The target is the reductase C-terminal domain-containing protein from a Gammaproteobacteria bacterium.

Target sequence, possibly a single domain of the protein: MPWFWSDQFDLKLVIVGVSHGYDTVILRGAPASRSFSACYLRGGELIAIDTVNAPKDQMAARKLIAAHVRPSPDKLADPAIPLKDTF

Starting nanobody, numbered sequentially along the chain: QVQLVESGGGLVQAGDSLRLSCAASGRTDSRYSMGWFRQALGKEREFVAVIIPQIGRTYYTDSVKGRFTISRDNAKNTVYLQMNSLKPEDTAVYYCARARSPYIISLRDPESYAYWGQGTQVTVSS

Every structure and every effect on binding described here is a computed prediction, not a measurement.

## Variant 1: I105→D

In the binder's CDR3 loop, I105 forms a backbone-to-backbone hydrogen bond with V25, on a strand of the target. The replacement I105→D is predicted to impair binding severely, and the nanobody can no longer be placed with confidence. Aspartate has the same backbone groups, so the likely cost lies in burying a charge beside a nonpolar valine.

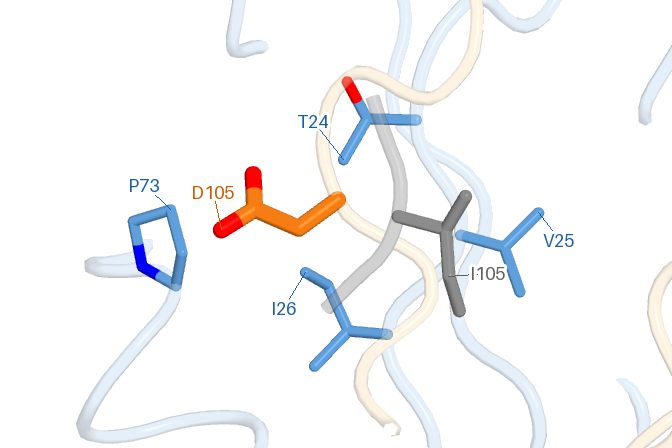
I105→D overlaid on the earlier pose, with the old side chain gray, the new one orange, and target T24, V25, I26 and P73 blue. Each close-up shows one of several predicted models, with close polar atoms joined by dashes; the discussion ignores those that don't recur across predictions.

## Variant 2: R57→P

R57 in the binder's CDR2 hydrogen-bonds to target S19 and Y40, rests against the Y40 ring and forms a salt bridge with target D50. With R57→P, predicted affinity is far lower. No reliable pose emerges. Proline removes the polar side chain, but it also restricts the backbone and lacks an amide hydrogen, so it may distort CDR2.

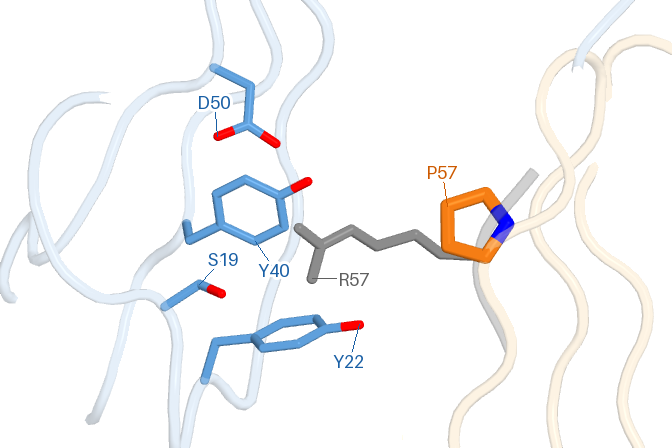
R57→P overlaid on the earlier pose, beside target S19, Y22, Y40 and D50.

## Variant 3: I105→T and R108→W

I105→T alters the backbone partner of target V25, while R108→W alters a residue that only grazes target D23. The pair is strongly disfavored by the calculation, which finds no dependable binding geometry. Threonine may be too polar for its site, or tryptophan too bulky; the two effects cannot be separated.

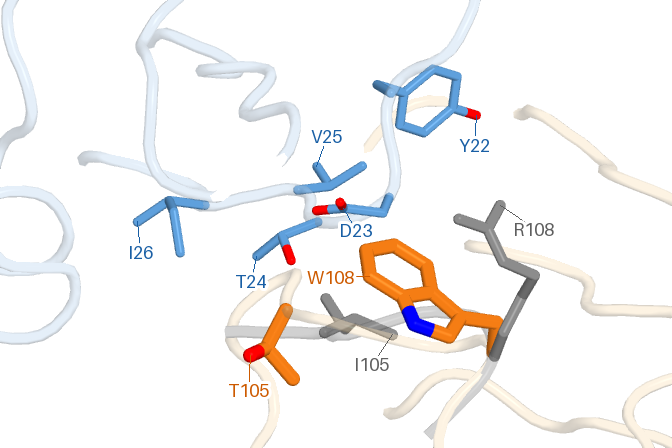
I105→T and R108→W superimposed on the earlier pose, along target Y22 to I26.

## Variant 4: Y59→Q and I105→F

Binder Y59 makes marginal contact with target Y22, and I105 pairs with target V25. Combining Y59→Q with I105→F is computed to be unfavorable. Yet Q59 lies against Y22 and hydrogen-bonds to its backbone, F105 keeps its backbone bond while packing against V25, and binder Y103 gains packing with target L27. These added contacts do not explain the loss.

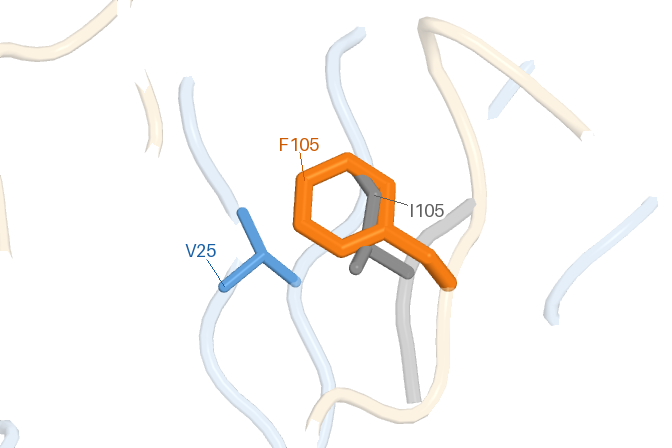
I105→F next to target V25.

## Variant 5: S106→T

Binder S106 hydrogen-bonds to target T24. S106→T leaves predicted affinity essentially unchanged. Threonine preserves the hydroxyl group and the bond persists, while the extra methyl group apparently adds little. The starting nanobody remains the best design so far.

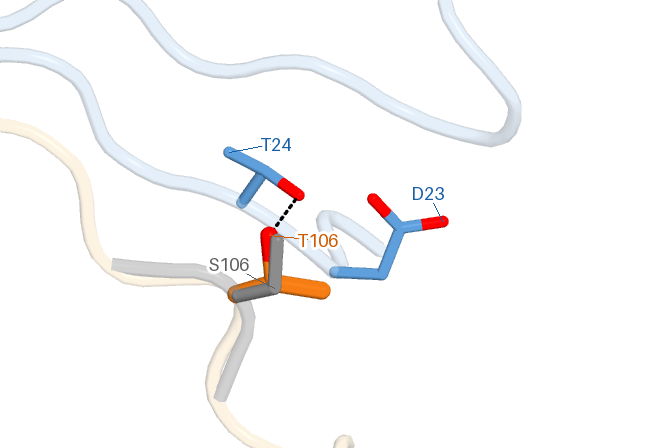
S106→T with target D23 and T24.

## Variant 6: I52→N and I105→Y

Two binder isoleucines meet target V25, I52 by packing and I105 through its backbone. With I52→N and I105→Y, the modelled interface deteriorates sharply, and the binder's position becomes uncertain. Both replacements bring polar groups toward a nonpolar patch, and tyrosine adds bulk as well, so either could be responsible.

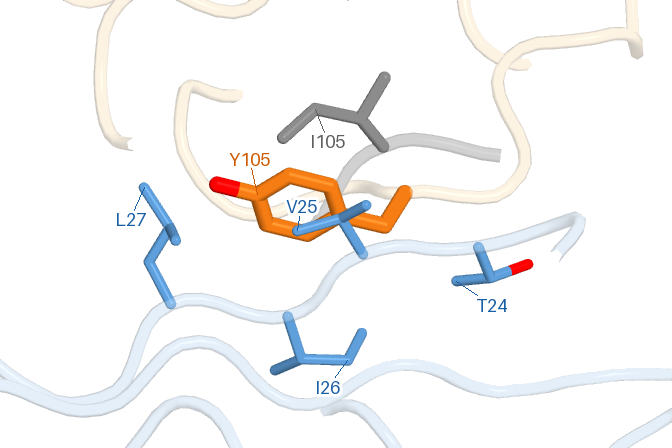
I105→Y superimposed on the earlier pose, along target T24 to L27.

## Variant 7: I104→M and I105→T

Binder I104 nestles among target I26, P73 and A77, between a strand and a helical segment, and its neighbor I105 bonds to target V25. I104→M with I105→T is predicted to impair binding greatly. No convincing complex forms. Both variants containing T105 behave this way, which casts suspicion on threonine, although neither tests it alone.

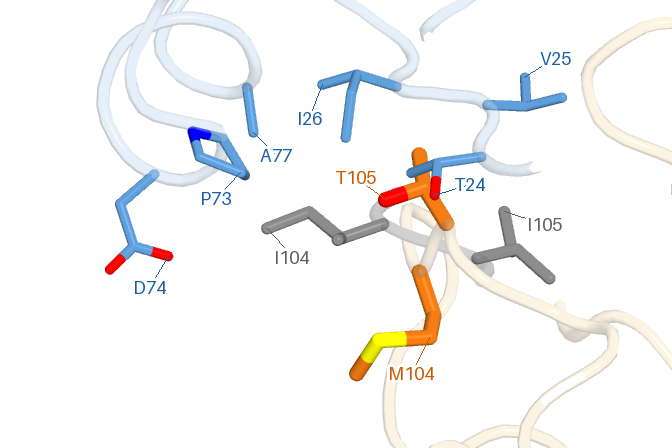
I104→M and I105→T overlaid on the earlier pose, near target V25, I26, P73 and A77.

## Variant 8: R57→I and R108→N

R57→I removes the arginine that engages target S19, Y40 and D50, and R108→N removes the one brushing target D23. The calculation is about neutral, and neither is retained. I57 still packs against Y40, while N108 has no lasting contact. Binder I55 and Y59 gain packing with target L27 and Y22, respectively. The salt bridge seems dispensable, perhaps because nonpolar contacts compensate.

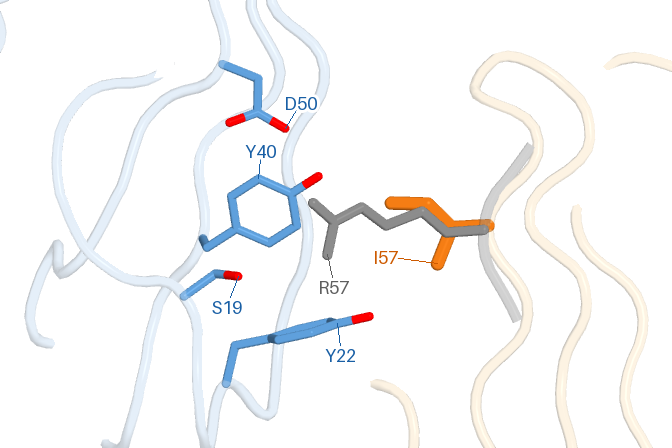
R57→I among target S19, Y22, Y40 and D50.

## Variant 9: R57→K

R57→K keeps the positive charge that faces target D50 but shortens the side chain reaching S19 and Y40. Predicted affinity stays about the same, so arginine remains. Lysine hardly reaches Y40 or D50, which suggests that proline's effect here owes more to the backbone than to lost polar bonds.

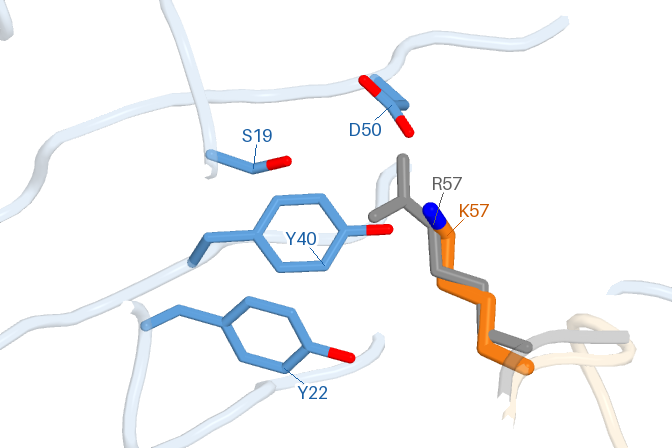
R57→K among target S19, Y22, Y40 and D50.

## Variant 10: S106→R

S106→R puts a long, charged side chain in place of the serine bonded to target T24. This replacement is predicted to improve binding and becomes part of the best design so far. R106 packs against T24 instead of hydrogen-bonding to it. Its long stem probably covers more surface than serine or threonine can, and its charge may suit nearby target D23, although no salt bridge appears.

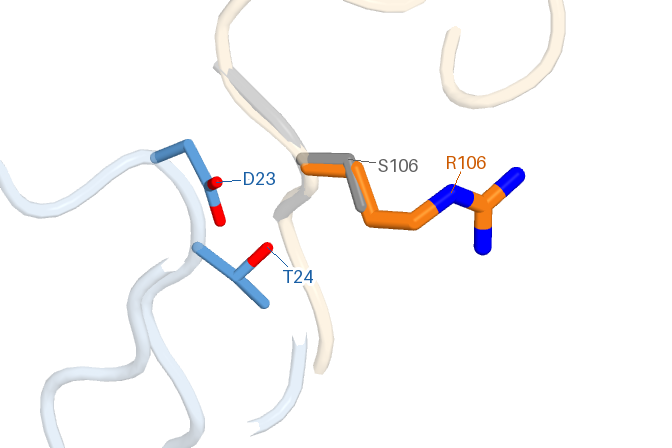
S106→R with target D23 and T24.

## Variant 11: Y59→N and A99→G

Y59→N shrinks the residue skimming target Y22, and A99→G changes a CDR3 residue with no steady target contact. The pair is computed to be favorable, and both are carried forward. N59 still only skims Y22 and G99 remains out of contact, but binder I105 now packs against target V25. A small adjustment of the loops is plausible, though neither replacement can be credited alone.

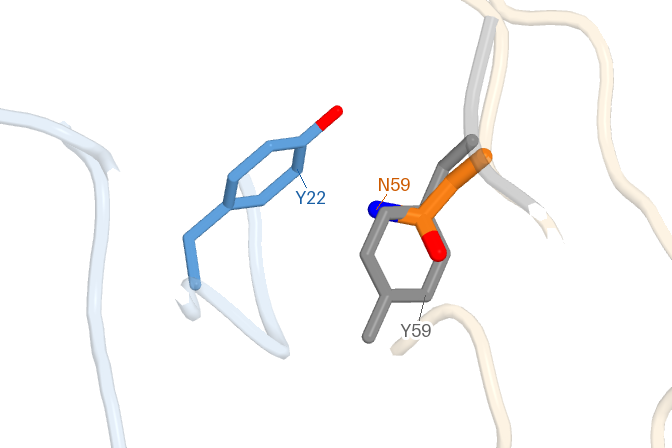
Y59→N beside target Y22.

## Variant 12: Y103→L

Binder Y103 shares a backbone hydrogen bond with target L27. Y103→L has no appreciable effect on predicted binding and is not adopted. Leucine maintains the bond and adds contact with target A77. Such tolerance is reasonable for an interaction made through the main chain.

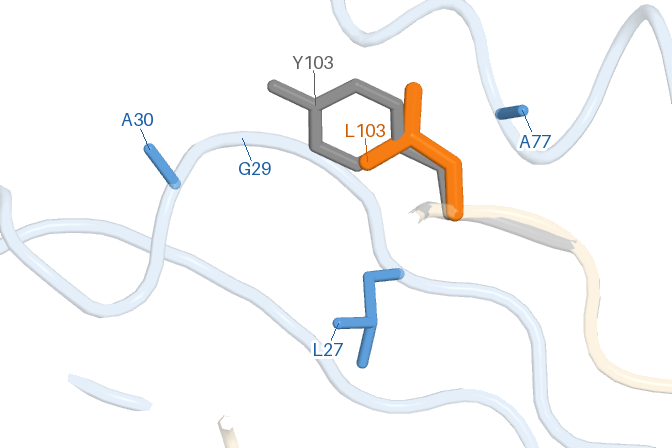
Y103→L near target L27, G29, A30 and A77.

## Variant 13: I52→V

I52→V trims a carbon from a binder side chain that leans on target V25. The calculation shows no clear preference, and isoleucine stays. Valine has no persistent contact with the target, implying that this particular packing contributes little.

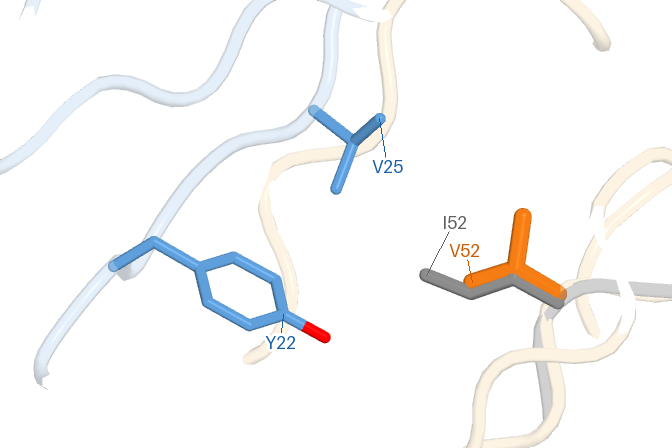
I52→V near target Y22 and V25.

## Variant 14: I55→L

In the best design so far, I55 rests against target Y40. I55→L, which moves the side chain's branch point, leaves predicted affinity about level and is not kept. Leucine reaches target V25, L27, F36 and A38, while binder R57 loses its hydrogen bond to target S19. The changes may offset each other, or this nonpolar patch may simply accept either shape.

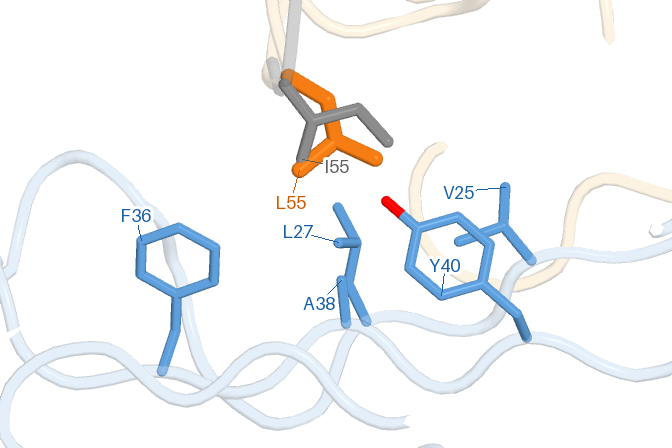
I55→L with target V25, L27, F36, A38 and Y40.

## Variant 15: S33→D and S101→N

Neither S33 in CDR1 nor S101 in CDR3 touches the target consistently. With S33→D and S101→N, predicted affinity is higher, and both join the best design so far. The new residues also lack steady target contacts, but binder N59 now packs against target Y22, and binder Y103 against target L27. The benefit is probably indirect, through loop conformation, and could come from either replacement or both.

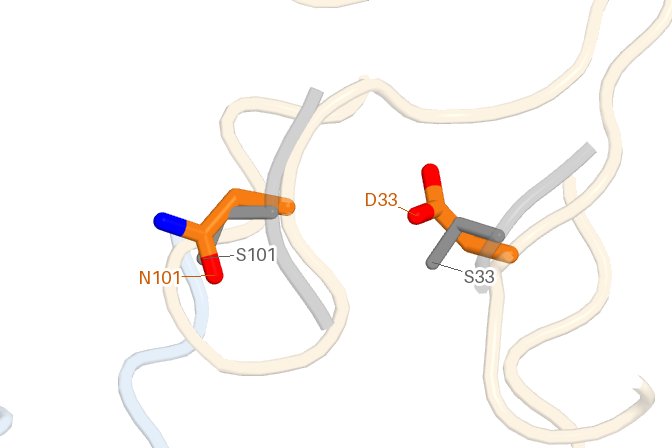
S33→D and S101→N, with no target residue close enough to be drawn.

## Variant 16: T58→Y and Y103→F

Binder T58 lies at the edge of contact with target Y22, while Y103 both bonds to and packs against target L27. T58→Y with Y103→F is computed to be roughly neutral, and the pair is set aside. Y58 remains peripheral, and F103 keeps the L27 interactions while also touching target A30. The hydroxyl of Y103 thus appears unnecessary.

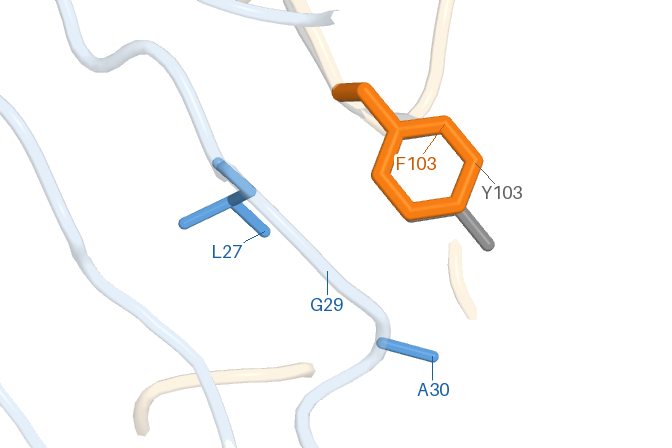
Y103→F near target L27, G29 and A30.

## Variant 17: R57→I and L107→I

Binder R57 now engages target Y40 and D50. Binder L107 lies against target Y22 and D23 and pairs with the D23 backbone. Under R57→I and L107→I, the modelled interface holds about steady, and neither is carried forward. I107 reproduces the leucine contacts, I57 packs against Y40, and binder I55 gains contact with target L27. Again, packing seems able to stand in for the salt bridge.

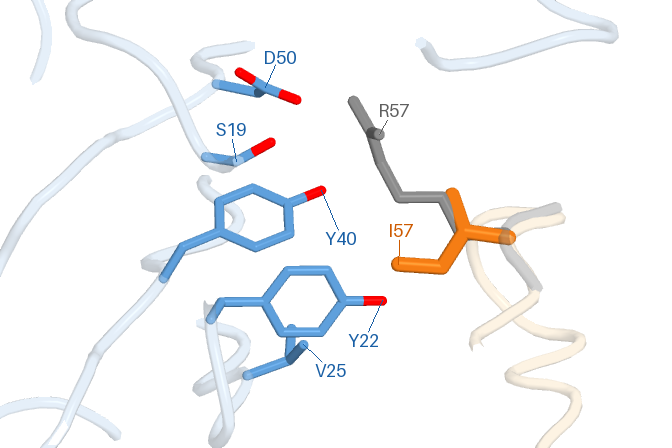
R57→I with target S19, Y22, V25, Y40 and D50.

## Variant 18: R57→T and G99→A

R57→T shortens the partner of target Y40 and D50, and G99→A restores the original alanine at a position without steady target contact. The combination is strongly disfavored by the calculation. T57 merely grazes target Y22, and A99 stays out of contact. Threonine may offer neither the packing of isoleucine nor the charge of lysine, while alanine may undo a useful loop adjustment; their shares are unknown.

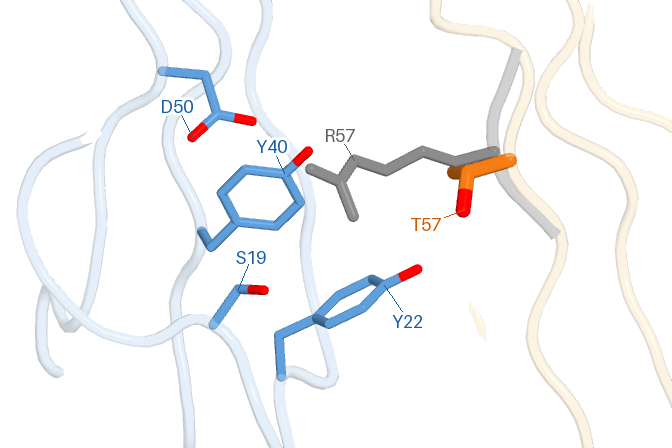
R57→T among target S19, Y22, Y40 and D50.

## Variant 19: P102→K and Y103→P

Binder P102 lightly touches target L27, which Y103 holds by packing and a backbone bond. P102→K and Y103→P together shift the proline along by one position and are predicted to impair binding. K102 has no steady contact, but P103 retains the bond, presumably through its carbonyl, and packs against target L27 and A77. Binder N59 also gains a bond to the backbone of target Y22. The contacts offer little explanation, though moving the proline may strain CDR3.

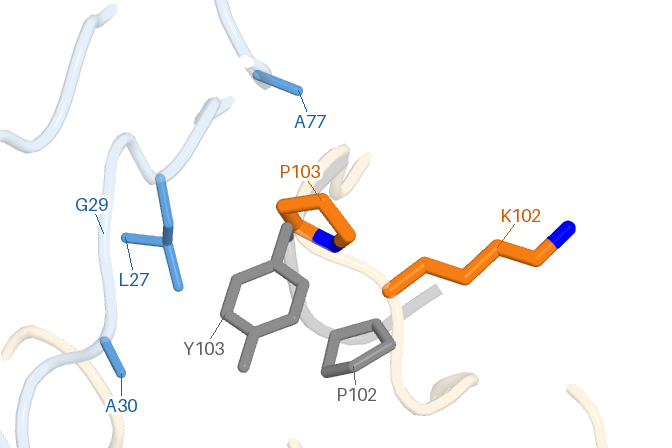
P102→K and Y103→P near target L27, G29, A30 and A77.

## The final design

The best design overall is variant 15, which carries S33→D, Y59→N, A99→G, S101→N and S106→R. Its predicted affinity is far higher than that of the starting nanobody, and its interface is modelled with confidence.

Final sequence: QVQLVESGGGLVQAGDSLRLSCAASGRTDSRYDMGWFRQALGKEREFVAVIIPQIGRTNYTDSVKGRFTISRDNAKNTVYLQMNSLKPEDTAVYYCARGRNPYIIRLRDPESYAYWGQGTQVTVSS

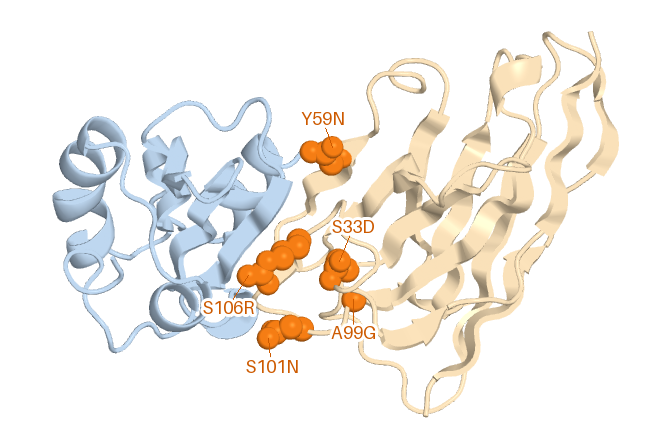
The whole final complex, with the target pale blue, the binder pale orange and the side chains that differ from the start as orange spheres.

The predictions favor a binder whose CDR3 runs along the target strand from D23 to L27, with binder positions 103, 105 and 107 making backbone hydrogen bonds to target L27, V25 and D23, respectively. Isoleucine is preferred at 105, and I104 fills the space among target I26, P73 and A77. Position 103 accepts tyrosine, phenylalanine or leucine, and 107 accepts leucine or isoleucine. At 106, arginine is favored over serine or threonine; in the final model it lies against target P73.

CDR2 supplies the rest of the interface. Q54 meets target L27 and P31, a nonpolar residue at 55 covers target F36, and N59 packs against and hydrogen-bonds to target Y22. Position 57, facing target Y40 and D50, accommodates arginine, lysine or isoleucine. Away from the contact surface, the predictions favor D33 together with N101, and G99 in combination with N59.

The clearest things to avoid are aspartate at 105 and proline at 57. Threonine or an aromatic ring at 105, threonine at 57 and a relocated CDR3 proline are also suspect, although each appears only alongside another replacement. Extra contacts alone do not ensure higher predicted affinity: the calculation appears to favor side chains that support the backbone pairing and the shape of the loops presenting it.